# Editing an antibody Fv against a DUF2188 protein

The target was a DUF2188 domain-containing protein from Acidobacteriota.

Target sequence: MRADRVEISWDAGKSNWLLRIESGEEVIRRHCKIPKDADEQTLRSAAQKTIQDEGYEPDVPELSIRR

Starting Fv, numbered sequentially along each chain: VH: QVQLPESGPRLVKPSETLSLTCSVSGEPINIRRTYWTWIRQHPGKGLEWIGNIDRVGDDDYSPSLKTRLTISIDTSKNQFYLRLNSATAADTAVYYCARRRHIRPEEIRFLGKFDVWGQGTTVTVSS VL: DIVMTQSPLSLPVTPGEPASISCRSSQSLVNSRGRNYLDWYLQKPGQSPQLLIYLASNRASGVPDRFSGSGSGTYFTLKISRVEAEDVGVYYCMQDLDDSGTFGQGTKVEIK

This is the structural model for those sequences.
């Protein structure tokens, strides 16, 4: 299974990052416990780990970051 | 095949905690890309989503209940739980647990949004 | 938050006749790929709800061909081409675009 689109955005209500993984019609949401001021590489690593943990193929075509 | 029986006290006193258990049978609760969900239905009213939890404990709650609500999961017991603090008569409802699964178009079997539901348990909040 | 509004709330029907239920959302339910994240559920008397239609127009497994869904954006319709007695119950639309999921108020379909 391949992820088509990945977005990570700050969720102020939970004080965490919200990761959205899209694959076809499927949307998986997961909060990541990472500081608000984390750099892009930290966010990419967390996204990649979650993608693999949920059983998607490891190569991610696009990561959108919204601070 | 998959079943989600709800259990817990059917009568709760005002100001006390409403506690329910959903026991998942027919599959492990520790399944990828799946949410375990609580939904309630007030007498003579429609369905109200309460909240979700996934296999790693990532929970999400209805904004109207967020301050009183805890959902938790125990993968070793194959169960997930509802705790609603400071119960009032307005919390009287039928409570359902449900499996919330994402759809894959290529699958013959539709694993739609809330594709498996428990039978529901009525909880009355009354003195 | 997305508000879901159904019409009518009560729909008396005659068996063999068509029926139509509408659902409006306060925001577009179209995602970035053009999919409409709108589902329909049926709760028959004394039963738990069951999935009927997903992504606006796809019938769930075991759902008869007389049920069809249509619509896009903010307005959606469920149609029953020929109502049967077993089709009575409350029909709910639900949006699944955001994390919360929101049900409409329900439409009670009953025999006249």
């Amino acid at each position: 299974m391949r992820a088509d689109r990945v977005e990570i955005s700050w969720d102020a209500g939970k004080s965490n990052w919200l990761l959205r993984i899209e694959s076809g019609e499927e949307v998986i949401r997961r909060h990541c416990k990472i500081p608000k001021d984390a750099d892009e590489q930290t966010l990419r690593s967390a996204a990649q780990k979650t993608i693999q943990d949920e059983g998607y193929e490891p190569d991610v075509p696009e990561l959108s970051i919204r601070r | 095949q998959v079943q989600l029986p709800e259990s817990g006290p059917r009568l709760v006193k005002p100001s006390e905690t409403l506690s329910l258990t959903c026991s998942v049978s027919g599959e492990p609760i520790n399944i990828r890309r799946t949410y375990w969900t609580w939904i309630r239905q007030h007498p003579g009213k429609g369905l109200e989503w309460i909240g979700n939890i996934d296999r790693v404990g990532d929970d999400d709650y209805s904004p109207s209940l967020k301050t009183r609500l805890t959902i938790s999961i125990d993968t070793s017991k194959n169960q997930f739980y509802l705790r609603l603090n400071s119960a009032t008569a307005a919390d009287t409802a039928v409570y359902y647990c449900a499996r919330r699964r994402h759809i894959r178009p290529e699958e013959i079997r539709f694993l739609g949004k809330f594709d498996v539901w428990g039978q529901g348990t009525t909880v009355t909040v009354s003195s | 938050d997305i508000v879901m509004t159904q019409s009518p709330l009560s729909l008396p029907v005659t068996p063999g006749e068509p029926a139509s239920i509408s659902c409006r959302s306060s925001q577009s339910l179209v995602n970035s790929r053009g999919r409409n994240y709108l589902d329909w559920y049926l709760q028959k008397p004394g039963q738990s709800p069951q999935l009927l239609i997903y992504l606006a127009s796809n019938r769930a497994s075991g759902v008869p061909d007389r049920f069809s869904g249509s619509g896009s954006g903010t307005y959606f319709t469920l149609k029953i081409s020929r109502v049967e007695a077993e089709d009575v119950g409350v029909y709910y639309c639900m949006q699944d675009l955001d994390d919360s999921g929101t049900f409409g108020q329900g439409t009670k379909v009953e025999i006249k």

All structures and binding outcomes described here were computed, and none came from an assay.

## Round 1

The first variant was VH p.Tyr35Lys + VL p.Arg33Ser. In CDR-H1, Tyr35 had hydrogen-bonded to the backbone of target Arg29; in CDR-L1, Arg33 had formed a salt bridge with target Glu22. Incorporating the edits was predicted to reduce affinity. No reliable pose emerged, although a lysine near the target's arginines and a forfeited salt bridge were both plausible costs.

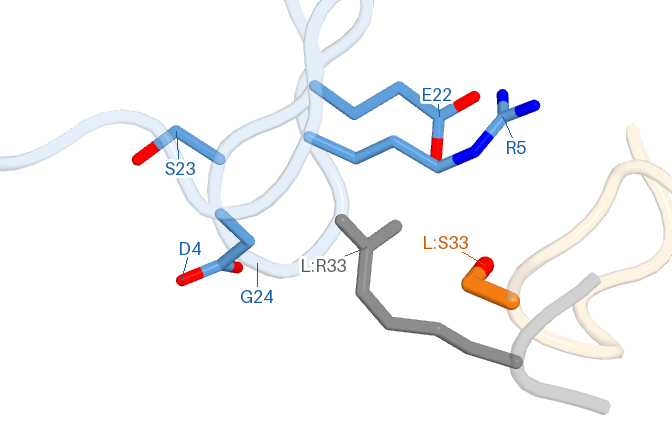
VL p.Arg33Ser near target Asp4, Arg5 and Glu22, with the old side chain gray, the new one orange and target residues blue. Here and below, any dashes link polar atoms that lie close in one sampled model; the text goes by what most predictions agree on, which may be fewer bonds.

## Round 2

Next came VH p.Val56Phe + VL p.Arg33His. Val56, in CDR-H2, had rested against target Arg30, and Arg33 had paired with target Glu22. For this variant, predicted binding deteriorated. The complex could not be modelled confidently. Phenylalanine may have been too bulky, or the largely neutral histidine a poor partner for glutamate.

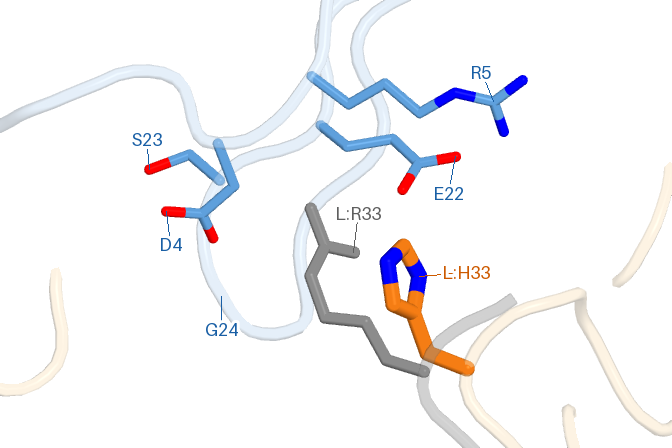
VL p.Arg33His near target Asp4, Arg5 and Glu22.

## Round 3

This round combined VH p.Arg55Phe + VL p.Ser32Pro. Despite lying near target Arg30, Arg55 of CDR-H2 had bonded to the target's Asp53 backbone and Glu54 carboxylate. Ser32 of CDR-L1 had only grazed target Arg5 and Glu22. The variant was dropped, with far worse predicted binding. Its pose was uncertain, but phenylalanine could supply neither of arginine's polar bonds, and proline may have distorted its loop.

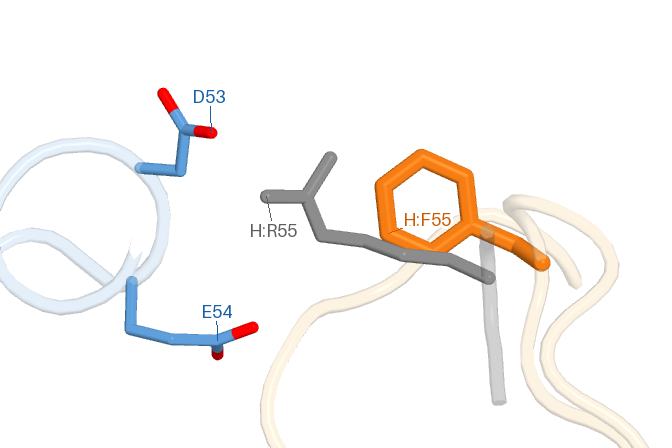
VH p.Arg55Phe with target Asp53 and Glu54.

## Round 4

Here VH p.Arg109Ala + VL p.Ser32Arg was examined. Arg109, in CDR-H3, had made no lasting target contact, and Ser32 had brushed target Arg5 and Glu22. Predicted binding was enhanced, and the variant became the incumbent.

Ala109 also stayed clear of the target, while VL Arg32 packed against target Arg5 despite their like charges. Elsewhere, VH Asp60 gained a salt bridge to target Arg29 and VL Asp99 one to target Arg20, while VL Leu97 lost its backbone hydrogen bond to target Arg29. Better charge pairing may have helped, but neither edit could be credited alone.

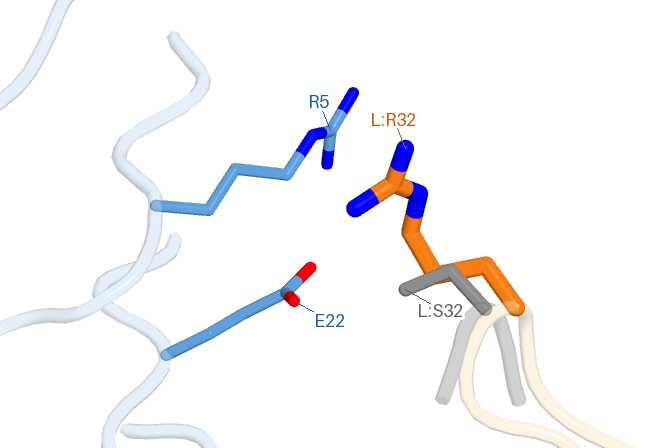
VL p.Ser32Arg with target Arg5 and Glu22.

## Round 5

VL p.Gly101Leu altered a CDR-L3 residue with no persistent target contact. Relative to the incumbent, it seemed to favor complex formation in the model, and it was carried forward. Leucine made no steady contact either, so the contacts left the gain unexplained. Replacing a flexible glycine may have steadied the loop.

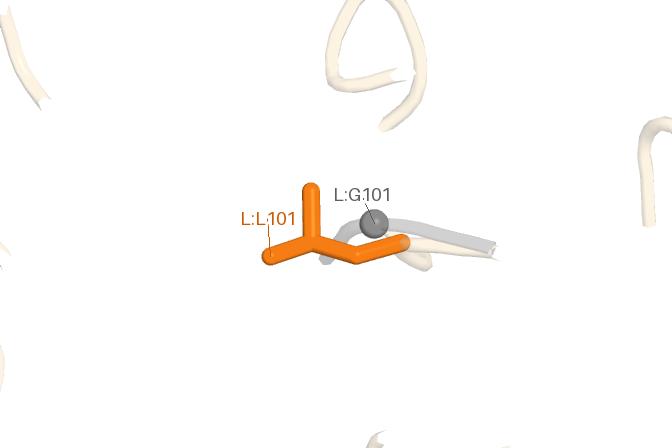
VL p.Gly101Leu, with no target residue close enough to draw.

## Round 6

The edits were VH p.Val56Pro + VL p.Arg32Lys. Val56 had packed against target Arg30, while Arg32 lay along target Arg5 and, in this incumbent, formed a salt bridge with target Glu22. Against the incumbent, predicted binding was far weaker. No dependable pose was found. Proline may have strained CDR-H2, and lysine, though still positive, lacked arginine's flat, stackable head group.

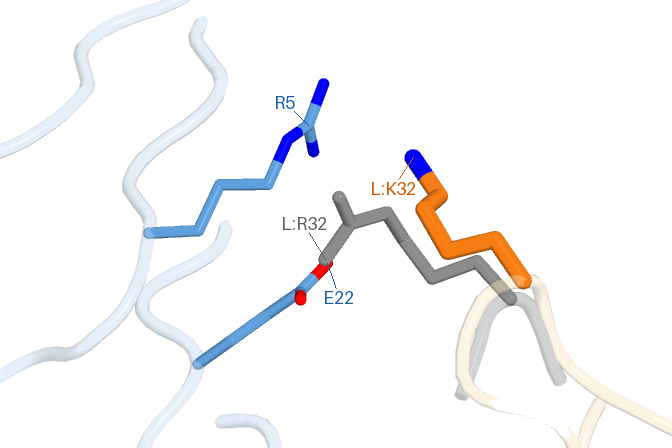
VL p.Arg32Lys with target Arg5 and Glu22.

## Round 7

This variant carried VH p.Tyr35Asp + VL p.Asp99Ser. Tyr35 had bonded to the backbone of target Arg29, and Asp99, in CDR-L3, had formed salt bridges with target Arg20 and Arg29. Incorporating the pair was predicted to reduce affinity sharply.

Asp35 found a salt bridge to target Arg30, but Ser99 merely skimmed target Arg29. CDR-H2 suffered too: VH Arg55 lost its salt bridge to target Glu54, VH Val56 left target Arg30, and VH Asp54 approached the like-charged target Glu54. The new ion pair apparently could not repay these losses.

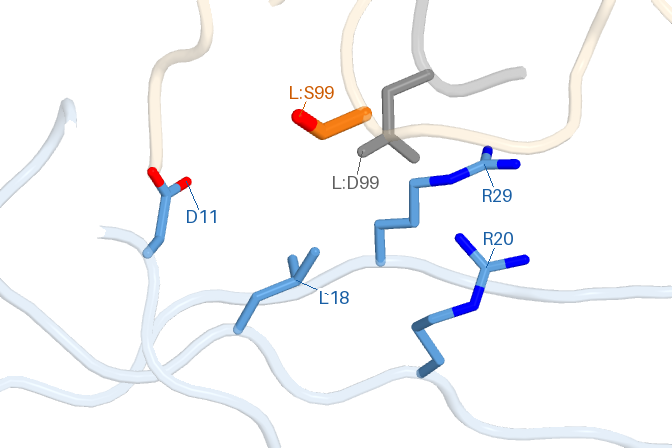
VL p.Asp99Ser with target Leu18, Arg20 and Arg29.

## Round 8

VH p.Arg32Asn + VL p.Arg32Trp replaced an arginine in each chain. VH Arg32, in CDR-H1, had covered target Asp53 to Gly55 and bonded to the Asp53 backbone; VL Arg32 had engaged target Arg5 and Glu22. For this variant, computed binding deteriorated greatly. The pose was unresolved, though removing positive charge beside two acidic sites offered a likely reason.

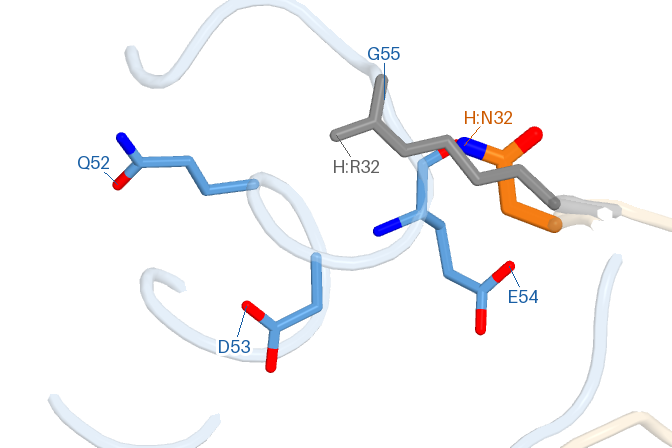
VH p.Arg32Asn with target Gln52, Asp53, Glu54 and Gly55.

## Round 9

VH p.Arg55Ala was tried alone, removing the side chain that had bonded to target Asp53 and Glu54 near target Arg30. It was dropped, as predicted binding was far worse. No trustworthy pose remained. Together with round 3, this suggested that arginine's bonds at the acidic helix outweighed any repulsion from target Arg30.

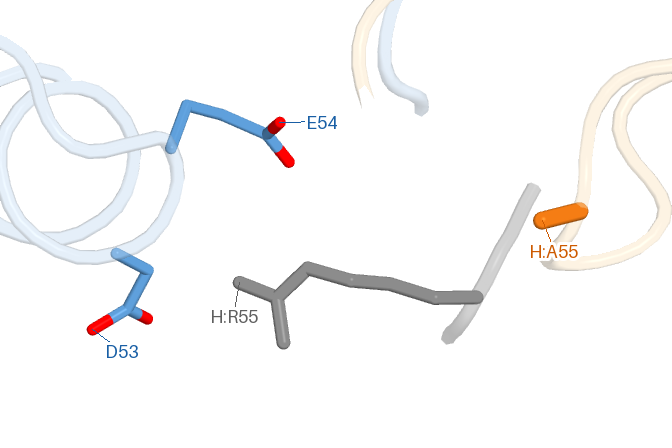
VH p.Arg55Ala with target Asp53 and Glu54.

## Round 10

Here VL p.Arg32Gly was examined, at the residue that had packed on target Arg5 and paired with target Glu22. Predicted binding was diminished. Glycine held no steady contact, suggesting that the arginine contributed despite its positive neighbor, although added loop flexibility could also have mattered.

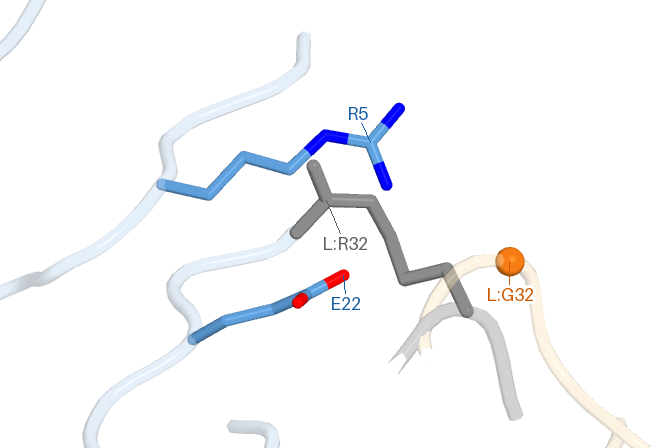
VL p.Arg32Gly with target Arg5 and Glu22.

## Round 11

The next pair was VH p.Arg33Thr + VH p.Asp59Asn. Arg33, in CDR-H1, had packed against target Met1, Ile28 and Tyr56 and hydrogen-bonded with target Glu54. Asp59, in CDR-H2, had held target Lys14 by a salt bridge and a backbone hydrogen bond. Relative to the incumbent, the pair seemed to strongly disfavor complex formation in the model. No pose was secure; threonine's short reach and asparagine's missing charge were both possible causes.

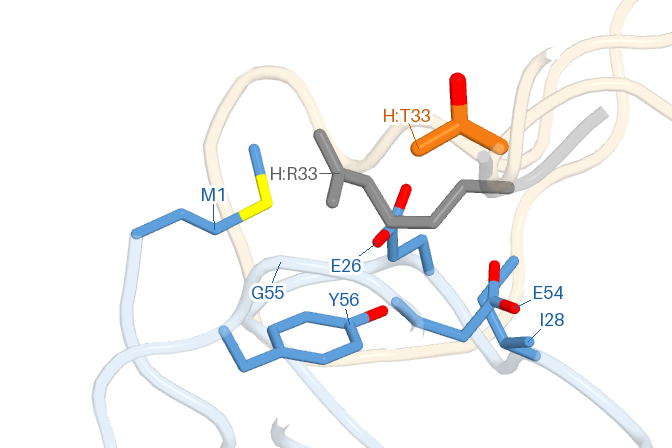
VH p.Arg33Thr, laid onto the earlier design's pose, with target Met1, Ile28, Glu54 and Tyr56.

## Round 12

VH p.Asp58Glu lengthened a CDR-H2 side chain by one methylene. Asp58 had formed a salt bridge with target Lys14, packed against target Arg30 and His31, and hydrogen-bonded to the backbone and side chain of His31. Against the incumbent, predicted binding was far weaker.

Glu58 kept the His31 bonds and also touched target Arg29, but lost the Lys14 bridge. VH His102 lost a hydrogen bond to target Glu26 as well. With charge conserved, the problem was probably geometry.

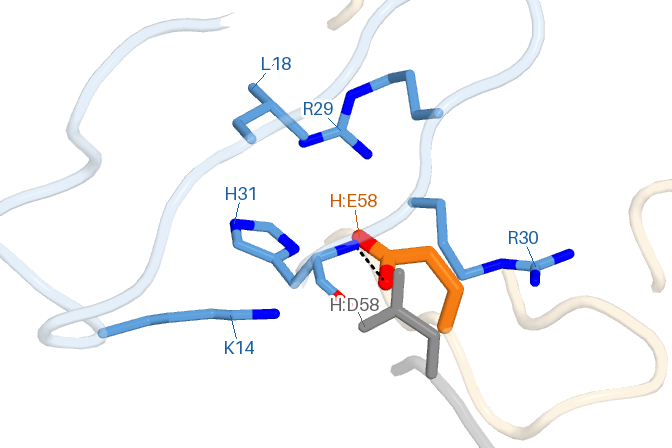
VH p.Asp58Glu with target Lys14, Arg29, Arg30 and His31.

## Round 13

VH p.Ile108Gly + VL p.Asp98Gln changed CDR-H3 and CDR-L3 residues that had no stable target contact. Incorporating them was predicted to leave affinity about the same, and the incumbent stayed. Neither replacement engaged the target steadily, consistent with both positions being peripheral.

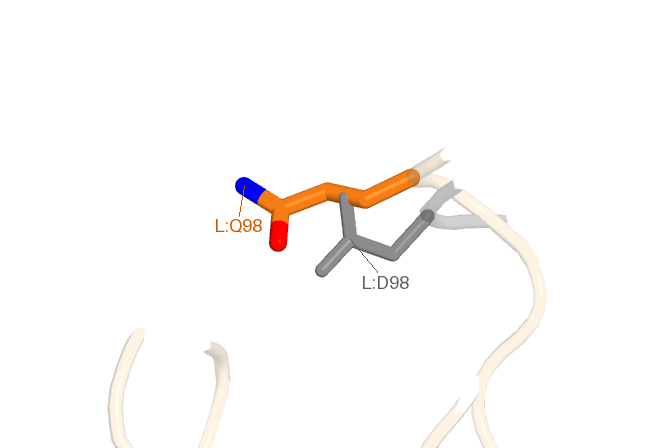
VL p.Asp98Gln, with no target residue close enough to draw.

## Round 14

This round joined VH p.Pro105Thr + VL p.Arg35Ser. Pro105, in CDR-H3, had lacked a regular target contact, whereas Arg35, in CDR-L1, had packed against target Glu25 and formed a salt bridge with it. For this variant, predicted binding improved, making it the new incumbent.

Ser35 still touched target Glu25, now through a hydrogen bond, while Thr105 made no steady contact. A compact donor may have suited this target loop, or removing proline may have relaxed CDR-H3. The two effects were not separated.

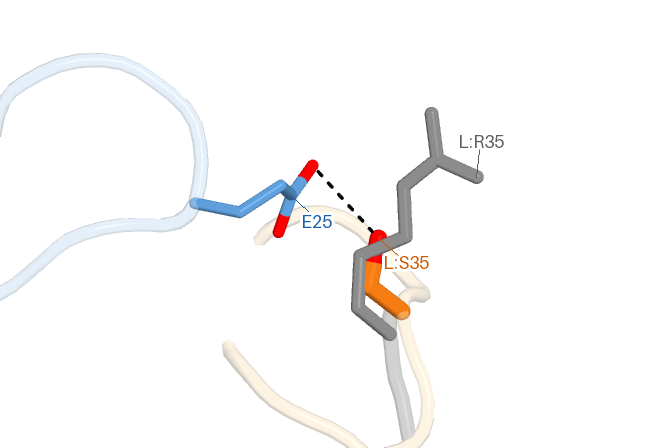
VL p.Arg35Ser with target Glu25.

## Round 15

The edits were VH p.Asp58Glu + VH p.His102Tyr. Asp58 had engaged target Lys14, Arg30 and His31, and His102 of CDR-H3 had rested on target Ile28. The variant was dropped, with much poorer predicted binding.

Glu58 again missed target Lys14. Tyr102 left target Ile28 for Glu25 and Glu26 and bonded to the Val27 backbone. VH Arg33 gained a salt bridge to target Glu26, but CDR-H1 lost contacts with target Asp53 and Glu54. Given round 12, Glu58 alone could have accounted for the decline.

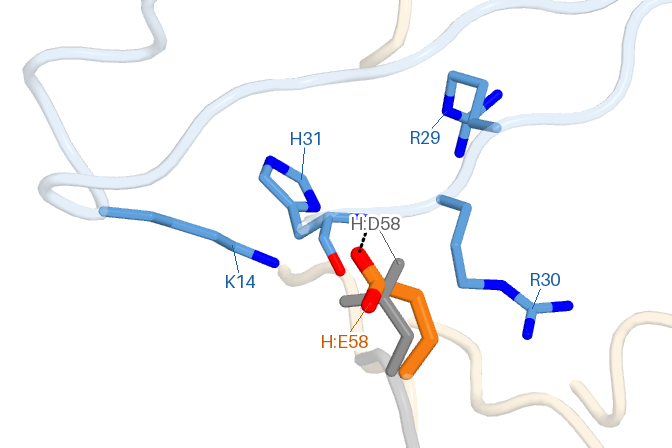
VH p.Asp58Glu with target Lys14, Arg30 and His31.

## Round 16

Here VH p.Asp58Glu + VL p.Arg33Phe was examined. Asp58 had made the same contacts as before, while VL Arg33 now paired with target Asp4 and bonded to the backbone of target Gly24. Predicted binding was diminished.

Phe33 packed on target Gly24 and Glu25 without polar bonds, and Glu58 lacked the bridge to target Lys14. CDR-H1 shifted its contacts as in round 15, and VH Tyr35 lost its bond to target Arg29. The missing Lys14 bridge was again a likely contributor.

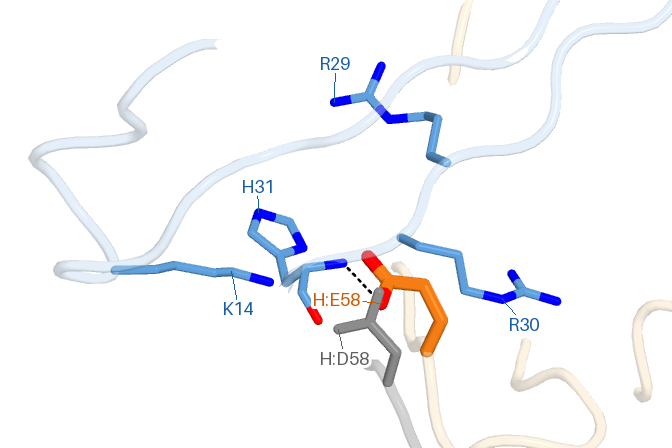
VH p.Asp58Glu with target Lys14, Arg29, Arg30 and His31.

## Round 17

VH p.Asp58Glu was applied alone to the current incumbent, whose Asp58 had linked target Lys14 and His31 while packing on target Arg30. Relative to that design, it seemed to strongly disfavor complex formation in the model.

Glu58 lost both the bridge to target Lys14 and the side-chain bond to target His31, and VH Arg104 left target Met1. The extra length evidently fitted poorly. Because the decline was smaller in round 16, VL Phe33 may have softened it there.

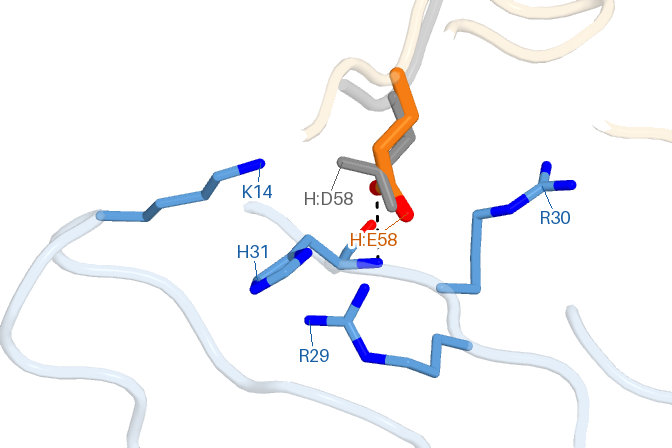
VH p.Asp58Glu with target Lys14, Arg30 and His31.

## What the predictions favored

The best design came from round 14 and carried VH p.Pro105Thr + VH p.Arg109Ala + VL p.Ser32Arg + VL p.Arg35Ser + VL p.Gly101Leu. It was predicted to bind far better than the starting Fv, with moderate confidence in the interface.

Final sequence: VH: QVQLPESGPRLVKPSETLSLTCSVSGEPINIRRTYWTWIRQHPGKGLEWIGNIDRVGDDDYSPSLKTRLTISIDTSKNQFYLRLNSATAADTAVYYCARRRHIRTEEIAFLGKFDVWGQGTTVTVSS VL: DIVMTQSPLSLPVTPGEPASISCRSSQSLVNRRGSNYLDWYLQKPGQSPQLLIYLASNRASGVPDRFSGSGSGTYFTLKISRVEAEDVGVYYCMQDLDDSLTFGQGTKVEIK

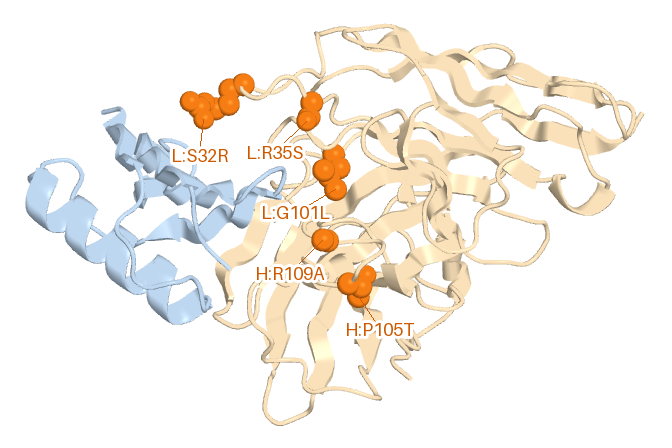
The final complex, with the target pale blue, the binder pale orange and side chains differing from the start as orange spheres.

The predictions favored matching the target's charges patch by patch. Its acidic helix end, Asp53 and Glu54, was held by VH Arg32, Arg33 and Arg55. Its basic Lys14, Arg20, Arg29 and Arg30 paired with VH Asp54, Asp58, Asp59 and Asp60 and with VL Asp99, while VH Tyr35 bonded to the Arg29 backbone. Target Glu22 and Asp4 took VL Arg32 and Arg33, and target Glu25 accepted neutral hydrogen-bond donors at VL Asn31, Ser35 and Tyr37.

Single edits gave the firmest guidance, favoring aspartate at VH 58, arginine at VH 55 and VL 32, and leucine over glycine at the non-contacting VL 101. The predictions argued against stripping those arginines or lengthening VH Asp58, even with its charge preserved. Edits to VH Arg32, Arg33, Tyr35, Val56 and Asp59 and to VL Asp99 also accompanied weaker predicted binding, though only in pairs, so the case for keeping each was less certain.